Engineer: The target is the PH domain of the Bud site selection protein 4 homolog from Eremothecium gossypii: AIAMEGFMWQEGGDTEVLKRRYFTLNGTQLVAHHEITKKPKAMINLLRVEKLLTEAEISREMLSSSSRCFTDLVLLHECFVLFFENGEEIMFNPDTKTEKLEWIEKLRKVIE

The starting design is an 86-residue minibinder: SIARVLNYLENGDDGGPPTYDDHLFAAKIAVDLVEFLRDARSPEDRASAERARRIARRALAEMKRRGPKNPRSDLAAIAEYEAVLQ

Here is the predicted structure of the unmutated complex.
């Protein structure tokens, strides 16, 4: 069964720019779907995540990509970042603070 | 910086007409900045907060005028954003 679902803006992973996608959390897989068609676009394996940090926990030097569209914005808005074992980073921007807190709760249960 | 973010939200990067998604994103970021600056004391930061409120209200008005693209999700977000802006 799907533990969580909803829209989030994503930067990183299979996308170079911030895009709004629909996500479903199913077991250890976070699946990104096209916003309109809902076709699956990517699967994110949460077993490979080292840590989940919010904008309040991240410092600028922790972010590896200075060319991201909104790298300067990470510290100024409601977001969280998944840091992977291979050094990849994926930033997620839920539409609201309420959704952000719910996503973090559900994701941490899988990751931690 | 805050000013750079606000300029981006008002002017954009590519010069094309703003899409619904551009307005939704502008509303989200502007509302986050309003909350970030809630207790701002300097005249510059208070001016930035007022600018962010103006940007958010304009973006929300345009989303409503066009109609929500994803009604259940977008209407919930609009309600939460408006609660911050009151």

Where does it sit?

Analyst: Across target strands bearing Phe7, Trp9 and Arg20, reaching the target's Glu35 loop and its stretches from Phe70 to Glu78 and Asp95 to Thr98. All structures and binding outcomes here are computed, not measured.

Engineer: Take Glu35→Phe + Asp74→Ala. Binder Glu35, on helix 2, lies near the like-charged target Glu78; Asp74, on helix 4, forms a salt bridge with target Arg20. Which direction does predicted binding move?

Analyst: Sharply downward, with no reliable placement of the binder. Losing the salt bridge may matter, but the edits cannot be separated. The starting design remains our reference.

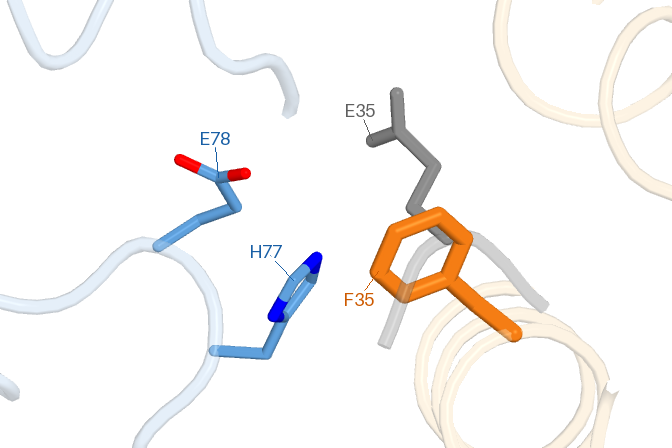
Binder Glu35→Phe near target His77 and Glu78, with the old side chain gray, the new one orange and target residues blue. Each close-up shows one of several predicted models, with close polar atoms joined by dashes; the text follows the consensus of the predictions, so the two can differ.

Engineer: Tyr8, on binder helix 1, rests against target Phe70. True or false: Tyr8→Leu would boost predicted affinity.

Analyst: False; it stays about level, and the reference stands. Leucine only grazes target Cys69, suggesting that the ring's contact contributes little here.

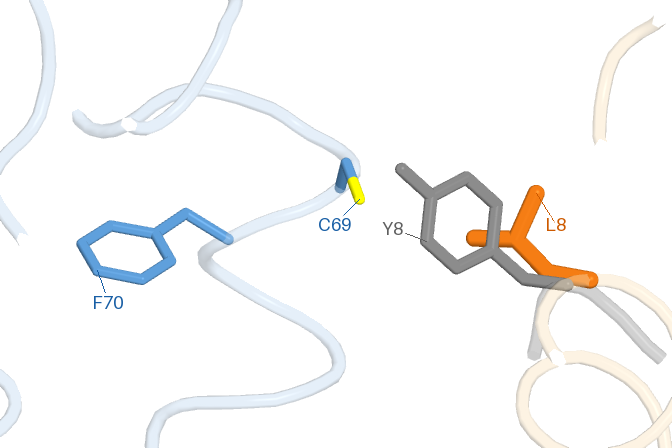
Binder Tyr8→Leu with target Cys69 and Phe70.

Engineer: Binder Ile29, on helix 2, touches target His77. Asn70, in a binder loop, touches target Phe7 and hydrogen-bonds to target Glu35. How would Ile29→Met + Asn70→His change engagement?

Analyst: It strengthens modelled engagement, and this variant becomes the reference. Methionine reaches target Leu73, while histidine keeps asparagine's contacts and adds packing against target Glu35. Either could improve the fit.

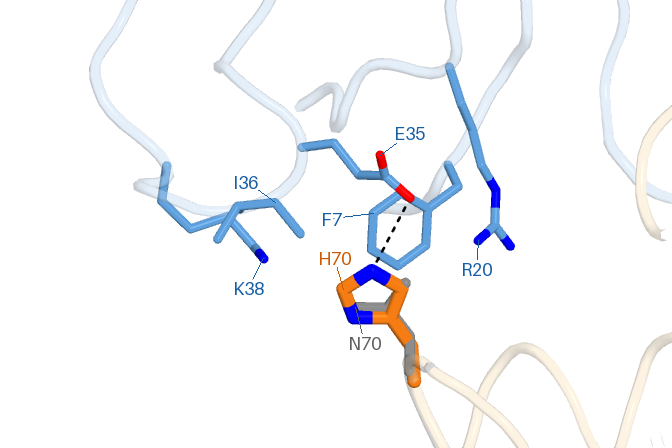
Binder Asn70→His with target Phe7, Arg20, Glu35, Ile36 and Lys38.

Engineer: On binder helix 2, Asp21 sits near target Glu35, and Leu24 lies against target Trp9 and Arg20. Which way does binding move with Asp21→Asn + Leu24→Phe?

Analyst: Strongly upward in the prediction, so both edits join the reference. Asparagine meets target Trp9 and hydrogen-bonds to target Glu35; phenylalanine spans target Trp9, Arg20 and Asp95. Relieved charge repulsion and broader aromatic packing plausibly help, in unknown shares.

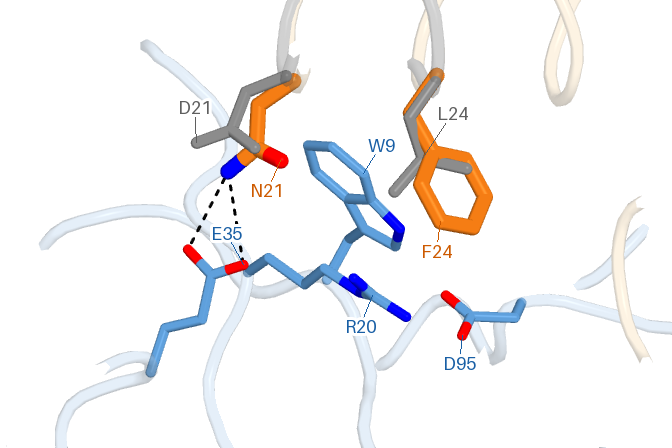
Binder Asp21→Asn + Leu24→Phe with target Trp9, Arg20, Glu35 and Asp95.

Engineer: Binder Tyr8 touches target Phe70. Tyr81, on helix 4, lies against target Asp95 and Thr96, hydrogen-bonding to the former's backbone. True or false: Tyr8→Leu + Tyr81→Ser would raise affinity.

Analyst: False; predicted affinity falls steeply. Neither replacement holds a lasting contact, and binder Glu80 loses its bond to the backbone of target Thr98. Tyr8→Leu is roughly neutral in the starting design, so suspicion falls on serine.

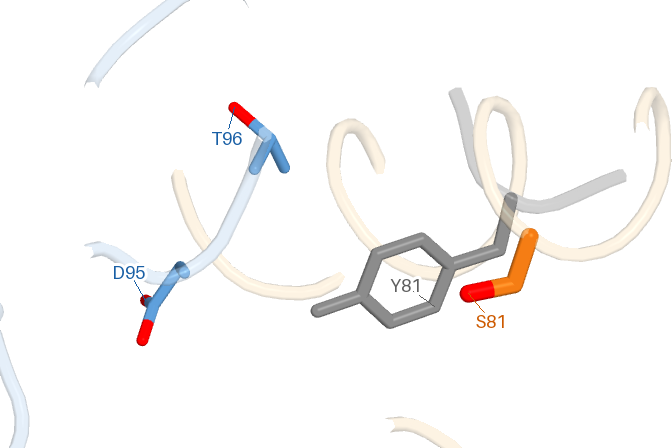
Binder Tyr81→Ser with target Asp95 and Thr96.

Engineer: How would Tyr81→Lys alone, replacing that same ring beside target Asp95 and Thr96, change engagement?

Analyst: It greatly weakens computed engagement. Lysine keeps the backbone hydrogen bond but loses the packing, and binder Phe24 slips off target Trp9. The ring apparently provides support that a flexible, charged chain cannot.

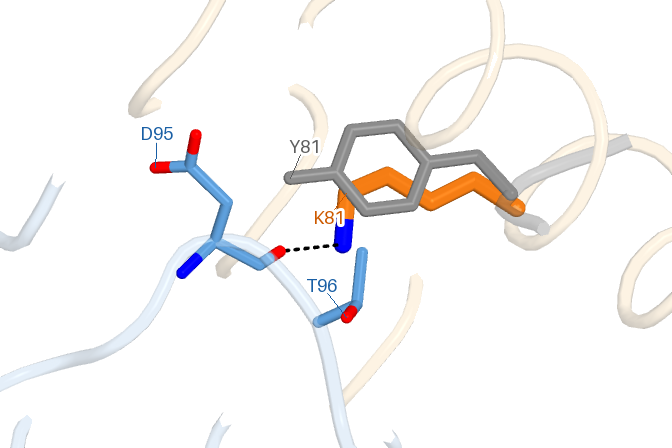
Binder Tyr81→Lys with target Asp95 and Thr96.

Engineer: Binder Asn21 touches target Trp9 and hydrogen-bonds to target Glu35. Where does Asn21→Phe take binding?

Analyst: Far downward, by prediction. The ring contacts target Trp9, Arg20 and Glu35, but the hydrogen bond disappears, as does binder Lys69's salt bridge to that glutamate. Covering a charge while removing its polar partners is probably costly.

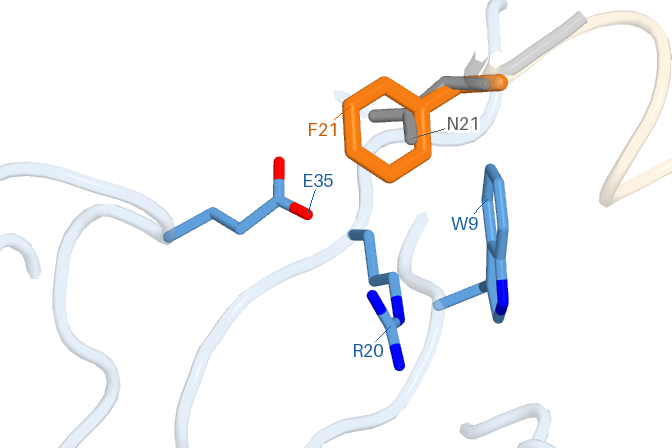
Binder Asn21→Phe with target Trp9, Arg20 and Glu35.

Engineer: Binder Phe24 covers target Trp9, Arg20 and Asp95. Glu80, on helix 4, touches target Thr96 and hydrogen-bonds to target Thr98 and the Lys97 and Thr98 backbone. True or false: Phe24→Ser + Glu80→Lys would boost affinity.

Analyst: False; expected affinity drops greatly, and no dependable complex emerges. Serine removes a ring, and lysine should suit backbone NH groups poorly, but there are no trustworthy contacts to confirm either explanation.

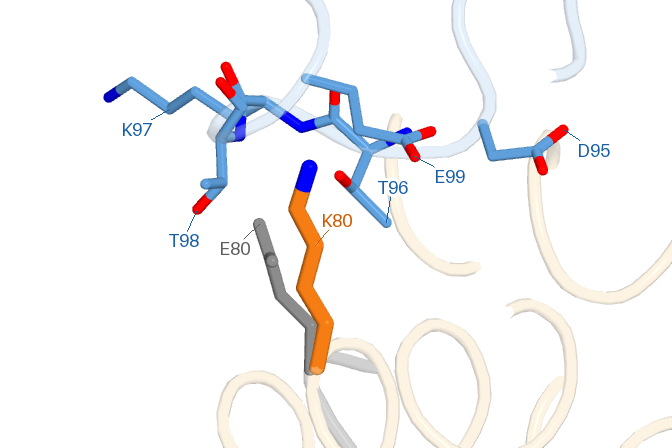
Binder Glu80→Lys, with the variant laid onto the earlier design's pose, near target Asp95, Thr96, Lys97, Thr98 and Glu99.

Engineer: Binder Asp32, on helix 2, lies against the like-charged target Glu78; Ala77, on helix 4, brushes target Asp95 and Thr96. How would Asp32→Asn + Ala77→Asn affect engagement?

Analyst: It weakens predicted engagement. Binder Asn32 meets target Leu76 and His77, bonding to the latter's backbone, while binder Asn77 contacts target Thr96 and hydrogen-bonds to target Asp95. These contacts don't explain the decline.

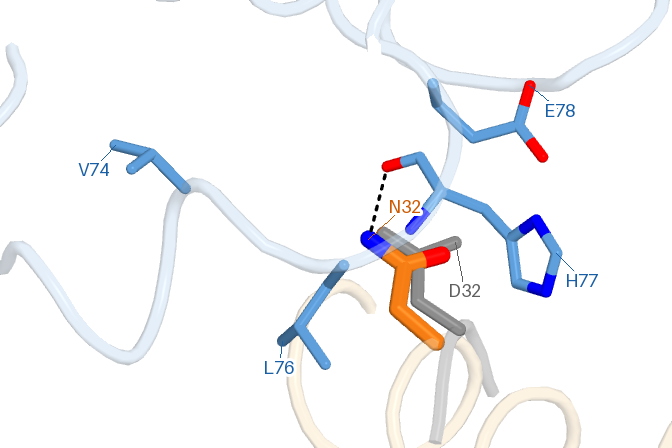
Binder Asp32→Asn with target Val74, Leu76, His77 and Glu78.

Engineer: In the current reference, binder Met29 rests on target Leu75. Which direction does binding move with Met29→Tyr?

Analyst: Downward in the model. Tyrosine contacts target His77 instead. Flexible methionine may fit this hydrophobic stretch better than a rigid ring does.

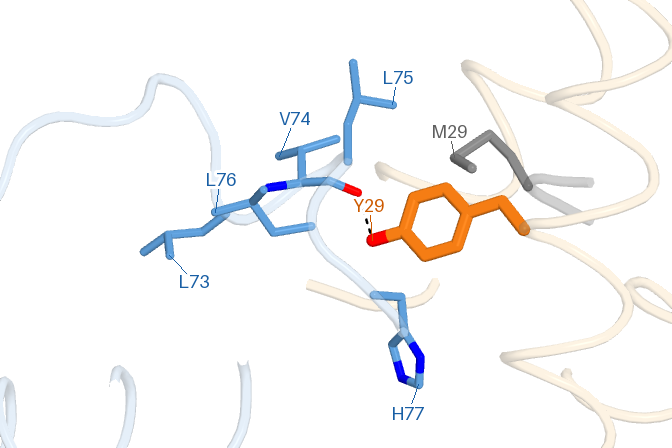
Binder Met29→Tyr with target Leu73, Val74, Leu75, Leu76 and His77.

Engineer: Binder Asn21 contacts target Trp9 and Glu35. The binder's loop residue Lys69 pairs with that glutamate and touches target Ile36. True or false: Asn21→Lys + Lys69→His would increase affinity.

Analyst: False; predicted affinity goes down. The new lysine touches target Trp9 and takes over the salt bridge, while histidine finds no stable partner. Relocating the charge seemingly cannot replace two polar contacts to the glutamate.

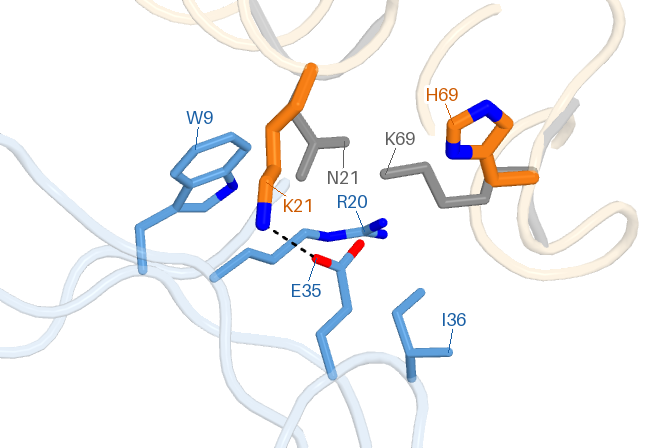
Binder Asn21→Lys + Lys69→His with target Trp9, Arg20, Glu35 and Ile36.

Engineer: How would Asn21→Val, at that same position beside target Trp9 and Glu35, change engagement?

Analyst: Modelled engagement weakens. Valine retains target Trp9 but cannot hydrogen-bond to the glutamate. Like the phenylalanine variant, this points to the value of a polar side chain here.

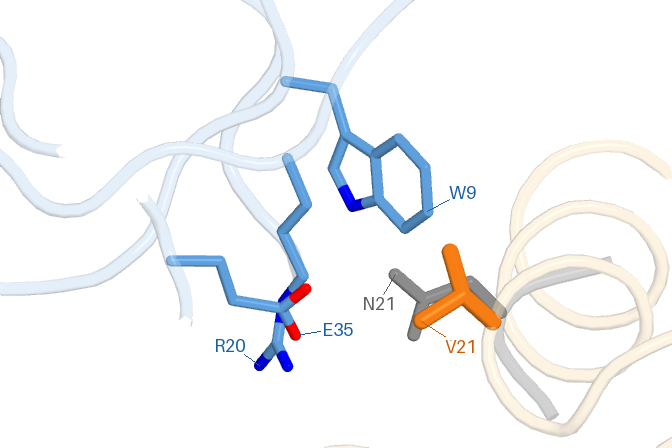
Binder Asn21→Val with target Trp9, Arg20 and Glu35.

Engineer: Phe25, on binder helix 2, nestles against target Trp9, Leu18 and Phe70; binder Lys69 contacts target Glu35 and Ile36. Which way does Phe25→Tyr + Lys69→Glu move predicted binding?

Analyst: Steeply downward. Tyrosine keeps target Trp9 and Leu18 but loses Phe70, and the new glutamate faces target Glu35. Turning attraction into repulsion is a likely cause, though tyrosine may contribute.

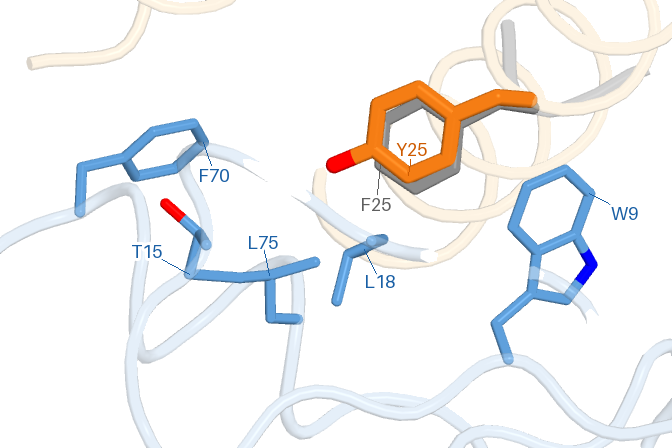
Binder Phe25→Tyr with target Trp9, Thr15, Leu18, Phe70 and Leu75.

Engineer: Arg4, on binder helix 1, forms a salt bridge with target Asp72. Binder His70 touches target Phe7 and hydrogen-bonds to target Glu35. True or false: Arg4→Tyr + His70→Glu would boost affinity.

Analyst: False; computed affinity falls a long way. Tyrosine meets target Cys69, while glutamate keeps target Phe7 and pairs with target Lys38. That new bridge apparently cannot offset the lost polar contacts, though neither edit is isolated.

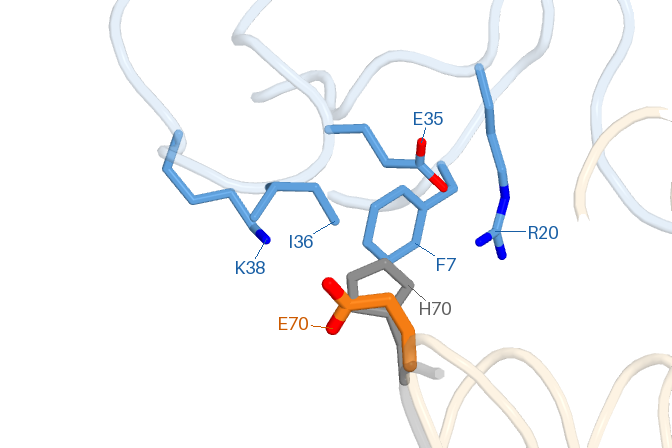
Binder His70→Glu with target Phe7, Arg20, Glu35, Ile36 and Lys38.

Engineer: How would Phe24→Ser alone, replacing the ring over target Trp9, Arg20 and Asp95, change engagement?

Analyst: It severely weakens predicted engagement. Serine scarcely reaches target Trp9 and Arg20, and binder Tyr81 loses its packing against target Asp95. This surface seems to need a large nonpolar side chain.

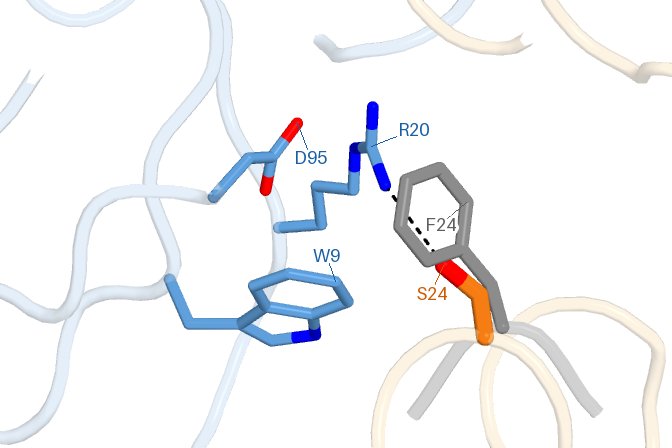
Binder Phe24→Ser with target Trp9, Arg20 and Asp95.

Engineer: Phe36, on binder helix 2, now leans on target Leu73. Which direction does binding move with Phe36→Leu?

Analyst: Nowhere much; predicted binding stays flat, and the reference is unchanged. Leucine merely brushes target Leu75, so this ring looks dispensable.

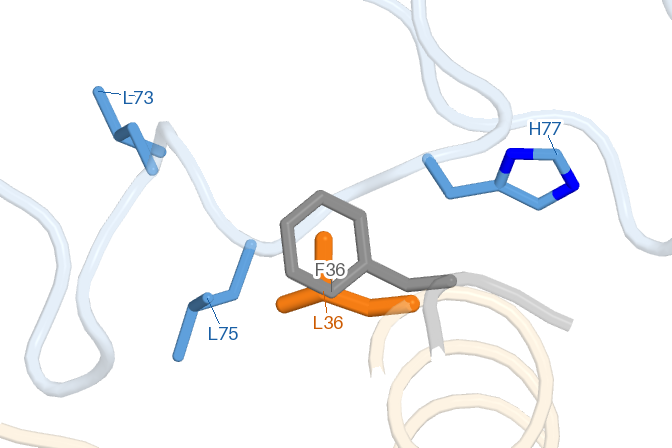
Binder Phe36→Leu with target Leu73, Leu75 and His77.

Engineer: Binder Asp32 still lies against target Glu78. True or false: Asp32→Tyr would boost affinity.

Analyst: True, predicted affinity goes up, and the edit is kept. Tyrosine lies against target Glu55, His77 and Glu78, hydrogen-bonding to Glu55. Its reach and surface probably help. Removing the charge may too, although asparagine also does that, in a paired variant that fares worse.

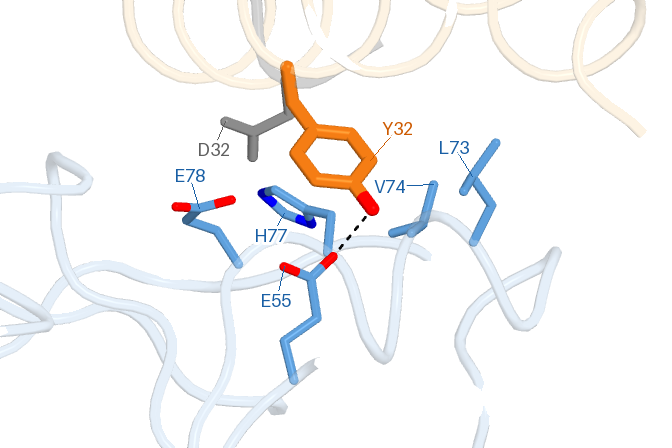
Binder Asp32→Tyr with target Glu55, Leu73, Val74, His77 and Glu78.

Engineer: Which design is best overall?

Analyst: The one carrying Asp21→Asn + Leu24→Phe + Ile29→Met + Asp32→Tyr + Asn70→His, with a confidently modelled interface and far better predicted binding than the start: SIARVLNYLENGDDGGPPTYNDHFFAAKMAVYLVEFLRDARSPEDRASAERARRIARRALAEMKRRGPKHPRSDLAAIAEYEAVLQ

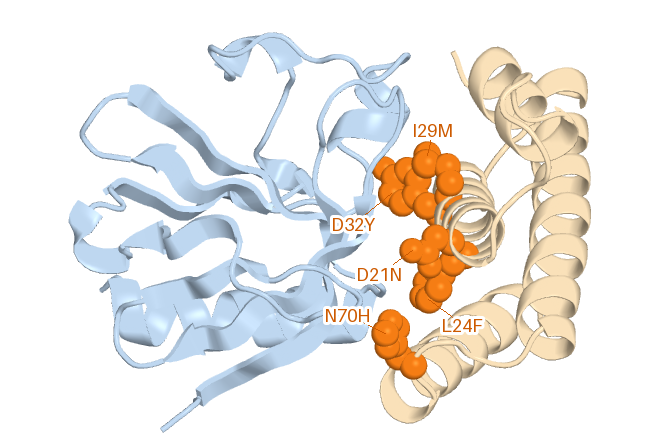
The whole final complex, with the target pale blue, the binder pale orange and side chains that differ from the start as orange spheres.

Engineer: What does this target want from a binder?

Analyst: The predictions favor aromatic packing around target Trp9, supplied by binder Phe24 and Phe25, and polar partners for target Glu35, supplied by binder Asn21, Lys69 and His70. They also favor flexible Met29 on the hydrophobic stretch around target Leu73, Tyr32 reaching target Glu55, and Tyr81 beside target Asp95 and Thr96.

Single edits support binder positions 21, 24, 29, 32 and 81. The case for 25, 69 and 70 rests on paired edits, as does that for keeping acidic Asp74 at target Arg20 and Glu80 at the backbone of target Lys97 and Thr98. Binder positions 8 and 36 appear to tolerate leucine.

The predictions argue against acidic side chains facing target Glu35, nonpolar ones at binder position 21, tyrosine at 29, and trading the rings at 24 or 81 for small or charged side chains.